Researcher: The target is a GAF domain-containing protein from Micrococcaceae, possibly just one domain of it.
Target sequence: MEELTVVFARLKGLLLTELKAGQAVEDLAEAVKKSVPGSLGAGVSLIDDQGRRRSTGYTDDVVAAADALQYELGQGPCLTAWAAESTVQIDDVQQDDRWPLWSEAVAGLPLRSTLSTALIHDGKSIGALKVYSPLPSAFSTQHRK
Starting binder, a 63-residue minibinder: NEITIFDIFVAVAERISENFFGADHALEAFIAFFERRFGSESEEAREALRRMREILRRYRESN
What is the site like?

Modeller: It spans a helix carrying Asp27, Leu28, Ala31 and Ser35, and strands carrying Thr87, Leu115, Thr117, Leu119, His121 and Ile126. The binder meets it with two helices and adjoining loops. All structures and outcomes here are computed, with no experimental test behind them.

Researcher: What happens with binder mutations F20A, F30P and R37L?

Modeller: The variant scores far below the starting design, our baseline, and has no reliable pose. Originally, Phe20 rests on target Val36, Leu115 and Val131, Phe30 touches Leu28 and Ala31, and Arg37 pairs with Asp27. Both rings and the charge disappear, and proline may disrupt the second helix, so the cause cannot be singled out.

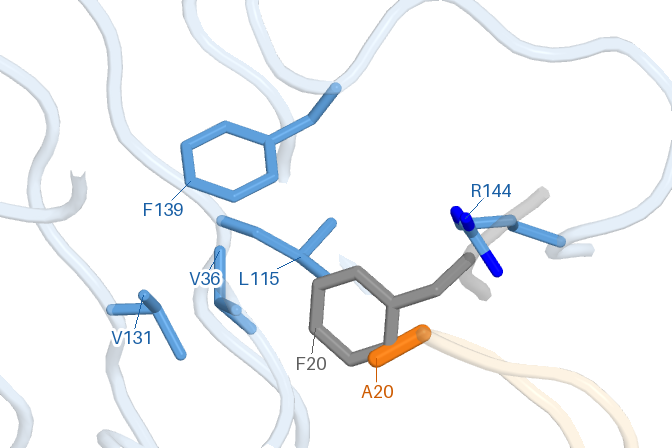
F20A near target Val36, Leu115 and Val131, with the old side chain gray, the new one orange and target residues blue. Here and below, any dashes link polar atoms that lie close in one sampled model; a bond that most other predictions lack is treated as absent in the text.

Researcher: And I8F, in the first helix?

Modeller: Predicted affinity decreases. Binder Ile8 sits against target Leu28 and Leu46. The ring keeps Leu46 and reaches Ile126 and the target's own Phe8, but leaves Leu28 as the binder shifts. A smaller aliphatic side chain seems to fit better.

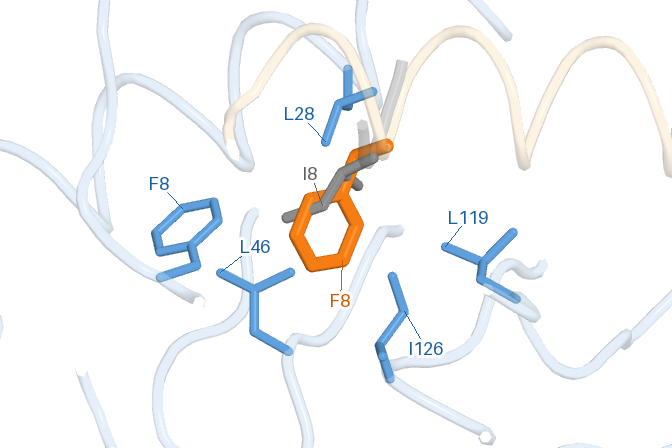
I8F with target Phe8, Leu28, Leu46 and Ile126.

Researcher: What about A11F, along the same helix?

Modeller: It scores far above the baseline and replaces it. Ala11 only grazes target Leu119 and Ile120, whereas phenylalanine lies against His121 and Ile126, probably covering surface that a methyl group leaves bare. Elsewhere, binder Phe30 gains Val32 and Ser35 contacts, while Asp7 leaves His121 and Ala26 stops packing against Ser35.

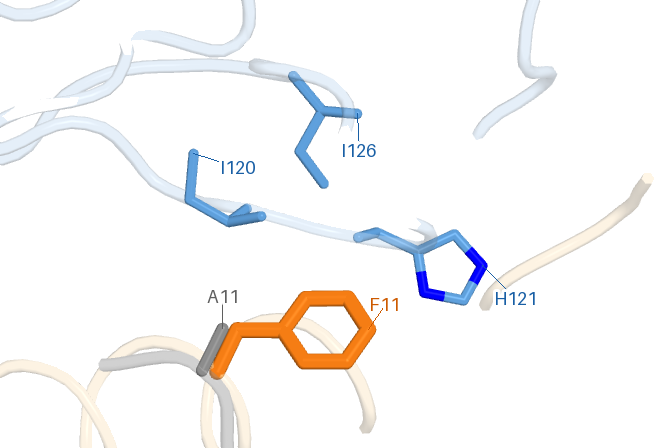
A11F with target Ile120, His121 and Ile126.

Researcher: How does S17A fare?

Modeller: The calculation strongly disfavors it. Neither side chain touches the target consistently. Binder Phe30 loses its packing and backbone hydrogen bond with target Ser35, while Phe9 gains Asp27 and Ala26 regains Ser35. These changes don't clearly explain the drop; the serine might support the binder's own shape.

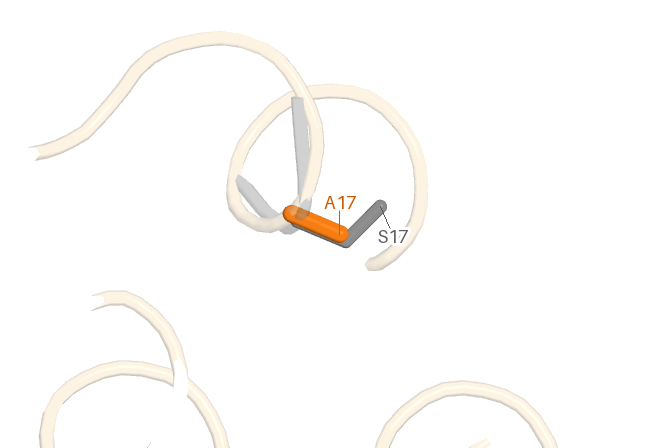
S17A, with no target residue close enough to draw.

Researcher: Take V12L, R15L and F20Y together.

Modeller: Predicted affinity decreases sharply, and no dependable pose emerges. In the baseline, Val12 contacts target Leu28 and Leu119, and Arg15 hydrogen-bonds to Thr87, Thr117 and the Ala118 backbone. Leucine's side chain cannot make those bonds. Extra bulk at 12, or a hydroxyl in Phe20's nonpolar patch, could also contribute.

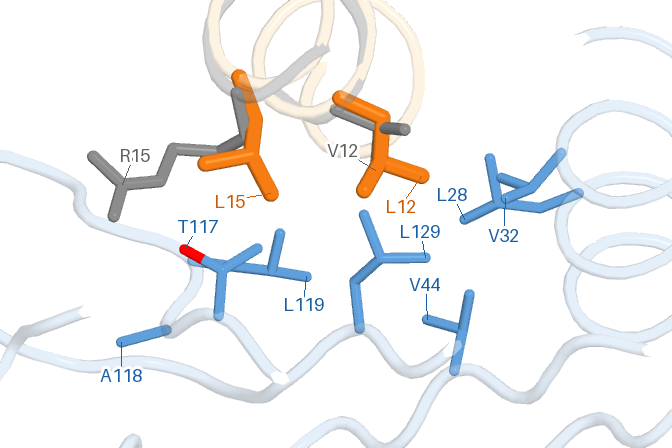
R15L and V12L laid onto the earlier design's pose, near target Leu28, Thr117, Ala118 and Leu119.

Researcher: What do N1S, V12A and F38Y do?

Modeller: They score level with the baseline, which stays. Position 1 has no lasting contact either way. Ala12 only brushes the target leucines that valine packs against, while Tyr38 hydrogen-bonds to Asp27, which phenylalanine scarcely reaches. The pose moves, and binder Phe30 loses its backbone bond to Ser35. Gains and losses may cancel.

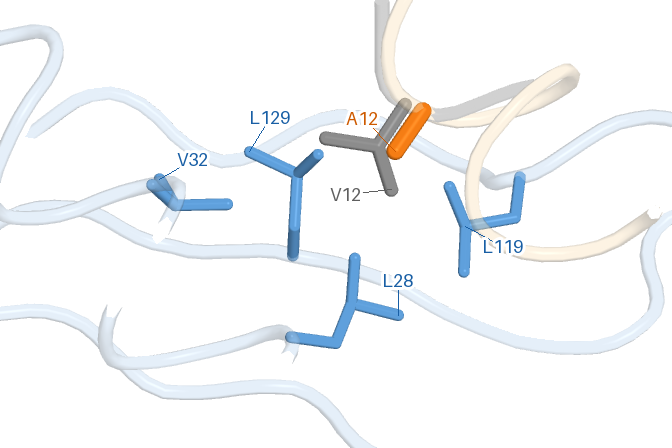
V12A with target Leu28, Leu119 and Leu129.

Researcher: And I5E, F21P and F38Y?

Modeller: Predicted affinity increases, and all three mutations enter the baseline. Tyr38 again donates a hydrogen bond to target Asp27. Loop residue Pro21 settles on Phe139, where Phe21 only skimmed His143. Glu5 gives up isoleucine's packing on Ala24 and lies loosely near Lys20. The pose shifts, bringing binder Glu2 onto Leu15 and Phe20 onto Val32. The hydroxyl and a stiffer loop may help, but neither is isolated.

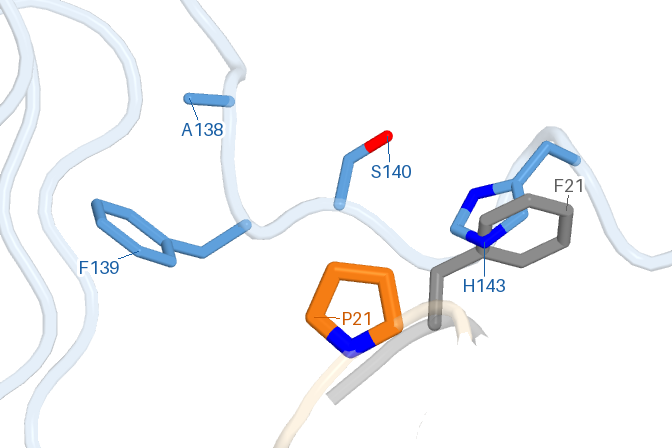
F21P with target Phe139 and His143.

Researcher: What does F20E do alone?

Modeller: It scores far below the baseline, without a trustworthy pose. Binder Phe20 nestles among target Val32, Val36, Leu115 and Leu129. Glutamate would remove that ring and put a charge among hydrocarbon side chains, which is probably costly.

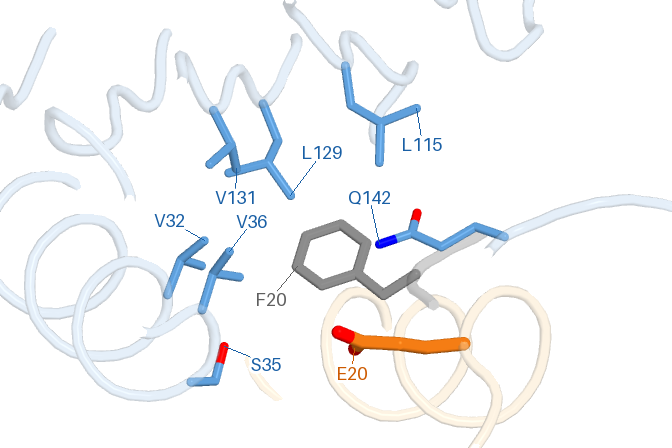
F20E with target Val32, Val36, Leu115 and Leu129.

Researcher: And E2P, near the binder's N-terminus?

Modeller: Predicted affinity is essentially unchanged, so Glu2 stays. Proline gives up the contact with target Leu15, suggesting that this contact contributes little.

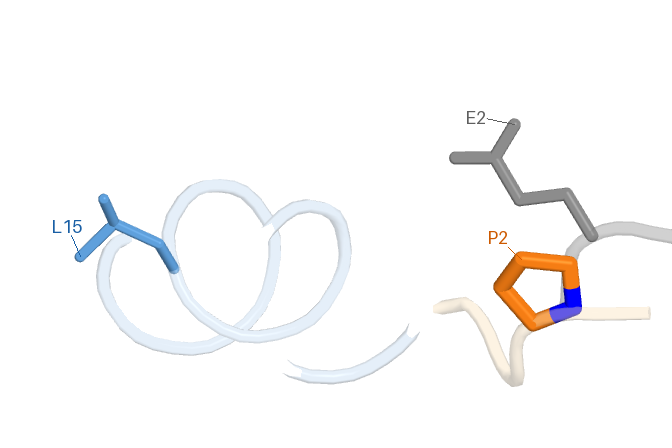
E2P with target Leu15.

Researcher: Suppose E2P comes with E5D and I16F.

Modeller: That combination is heavily disfavored by the calculation. Pro2 again leaves target Leu15, and Asp5 packs against Ala24, which Glu5 hardly touches. Ile16 only grazes Ser35, while Phe16 presses on Val32 and Ser35, and binder Phe20 loses Val32. Since E2P alone is neutral, suspicion falls on the others: the new ring may crowd Phe20, and aspartate suits helices less well.

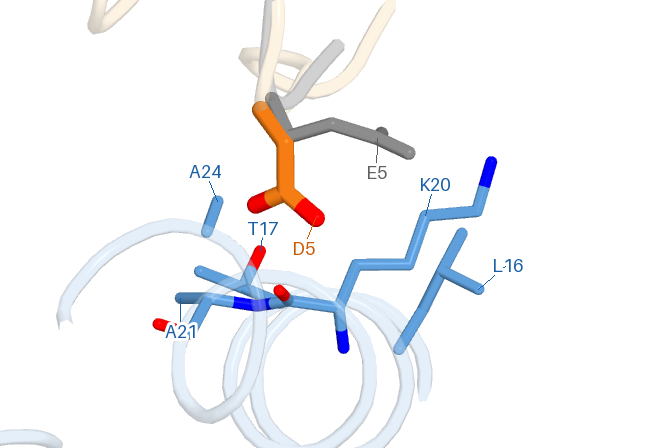
E5D with target Leu16, Lys20 and Ala24.

Researcher: What about F30W, in the second helix?

Modeller: Predicted affinity decreases steeply, leaving no well-defined pose. Binder Phe30 fits against target Ala31 and Val32. Tryptophan is also aromatic, so the likely problem is fitting its larger ring system against the target helix.

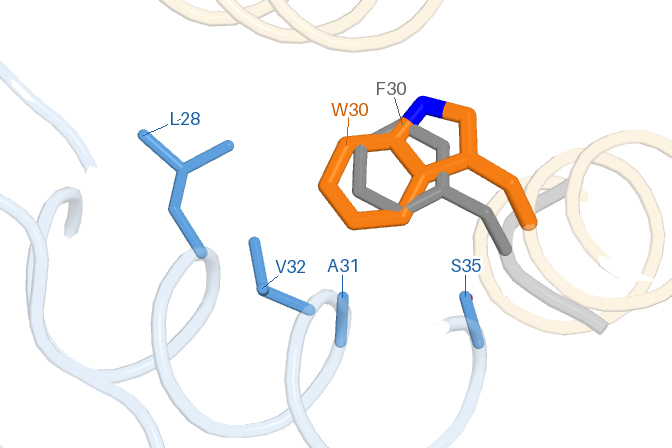
F30W with target Leu28, Ala31, Val32 and Ser35.

Researcher: How about I3T, F11D and F30M?

Modeller: The variant scores far below the baseline. Thr3 keeps isoleucine's contacts with target Leu14 and His121 and adds hydrogen bonds to Gly13 and His121. Asp11 also bonds to His121, but loses the ring's contact with Ile126. Met30 only brushes Leu28 and Ala31, and binder Ala26 loses its backbone bond to Ser35. The new polar contacts apparently cannot repay the lost packing.

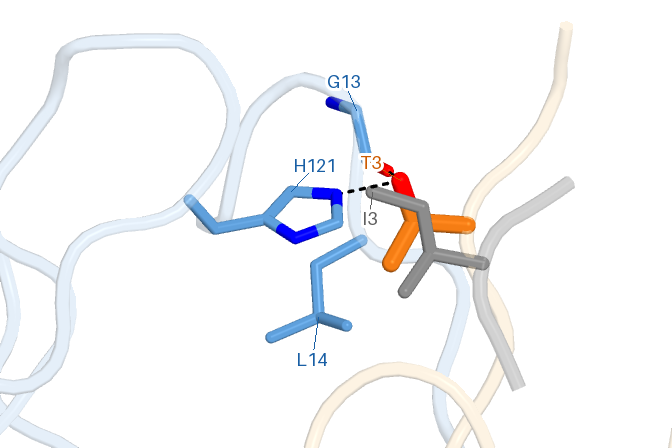
I3T with target Gly13, Leu14 and His121.

Researcher: And E2F, F9Y and R15Q?

Modeller: The calculation disfavors them by a wide margin. Phe2 leaves target Leu15, while Tyr9 keeps phenylalanine's contacts with Asp27 and Leu28. Gln15 still bonds to Thr117, but lacks arginine's links to Thr87 and Ala118. Binder Ala26 also loses its bond to Ser35, and Phe33 leaves Asp27. The shorter side chain at 15 is a plausible cause, though not isolated.

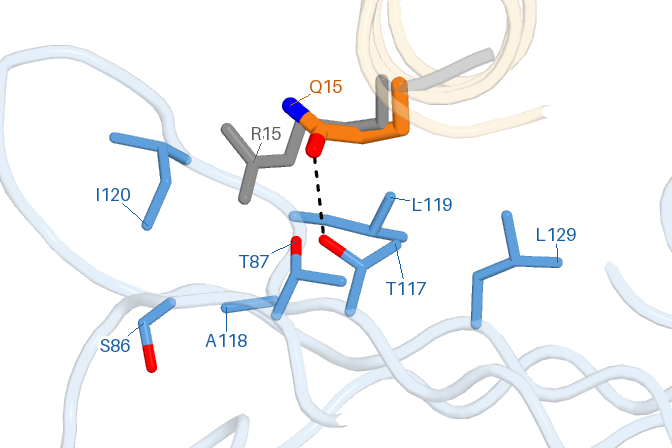
R15Q with target Thr87, Thr117 and Ala118.

Researcher: What follows from I3L, G22Q and R37K?

Modeller: The variant scores about the same, and the baseline stands. Leu3 keeps target His121 but drops Gly13 and Leu14. Loop position 22 makes no regular contact before or after. Lys37 preserves arginine's salt bridge to Asp27, so either positive side chain appears to serve.

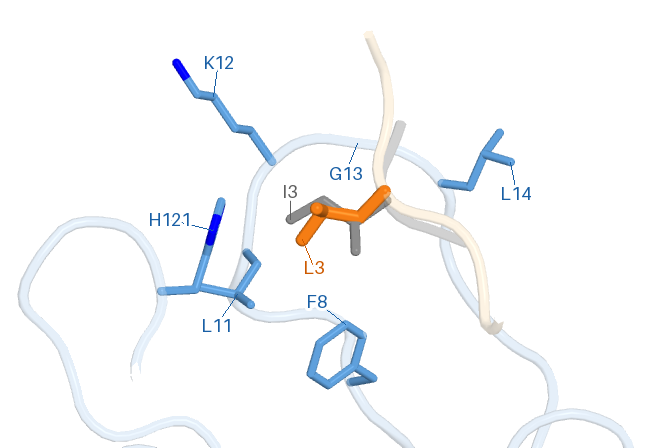
I3L with target Gly13, Leu14 and His121.

Researcher: Consider E5N, F30K and R37E.

Modeller: Predicted affinity decreases greatly, and the pose becomes uncertain. Glu5 has little contact to lose. However, Lys30 would bring charge to target Ala31 and Val32 in place of a ring, and Glu37 would face Asp27 with a like charge. Either could account for the result.

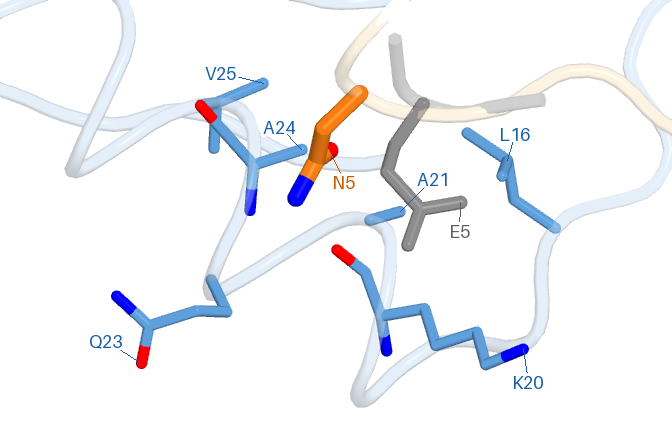
E5N laid onto the earlier design's pose, near target Leu16, Lys20 and Ala24.

Researcher: And R15L, G22N and F30L?

Modeller: They are strongly disfavored by the calculation, with no convincing pose. Leu15 cannot reproduce arginine's hydrogen bonds to the target strands, and Leu30 offers Ala31 and Val32 no flat ring. Gly22 has no steady target contact, and its share in the result is unknown.

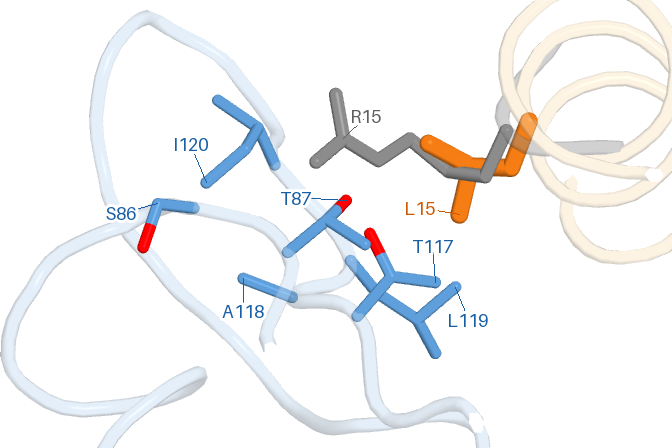
R15L with target Thr87, Thr117 and Ala118.

Researcher: Which design comes out best overall?

Modeller: The one carrying I5E, A11F, F21P and F38Y. It scores far above the start, with a confidently predicted interface.
Final sequence: NEITEFDIFVFVAERISENFPGADHALEAFIAFFERRYGSESEEAREALRRMREILRRYRESN

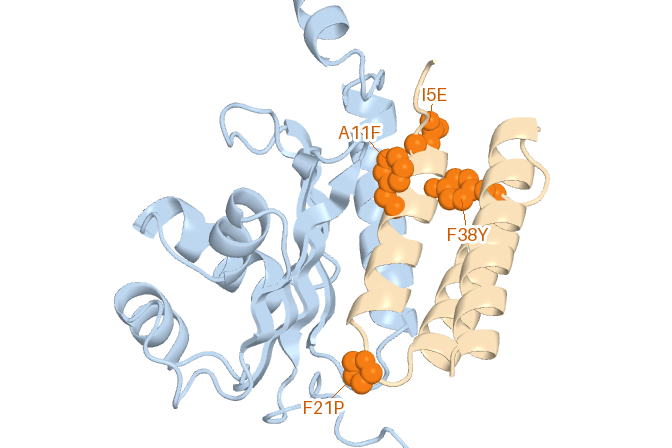
The final complex, with the target pale blue, the binder pale orange and side chains that differ from the start as orange spheres.

Researcher: What does this target want from a binder?

Modeller: The predictions favor closely fitted nonpolar side chains: binder Phe11 on target His121 and Ile126, Phe20 among Val32, Val36, Leu115 and Leu129, and Phe30 on Ala31 and Val32. Single mutations support each of these. Ile8, Phe9 and Val12 cover target Leu28, and Phe33 lies along the same helix.

Around that core, the favored design has hydrogen-bonding Arg15 and Asn19 facing target Thr87, with the arginine also reaching Thr117 and Ala118. It meets Asp27 with a positive charge at 37 and a tyrosine hydroxyl at 38, and sets Pro21 on Phe139. That evidence is less direct, coming from combined mutations or contacts alone.

The calculations argue for keeping Ser17, despite its lack of contact, and for avoiding phenylalanine at 8, tryptophan at 30 and a negative charge at 20. More tentatively, they discourage shortening Arg15, reversing the charge at 37, or trading the aromatic rings for polar contacts.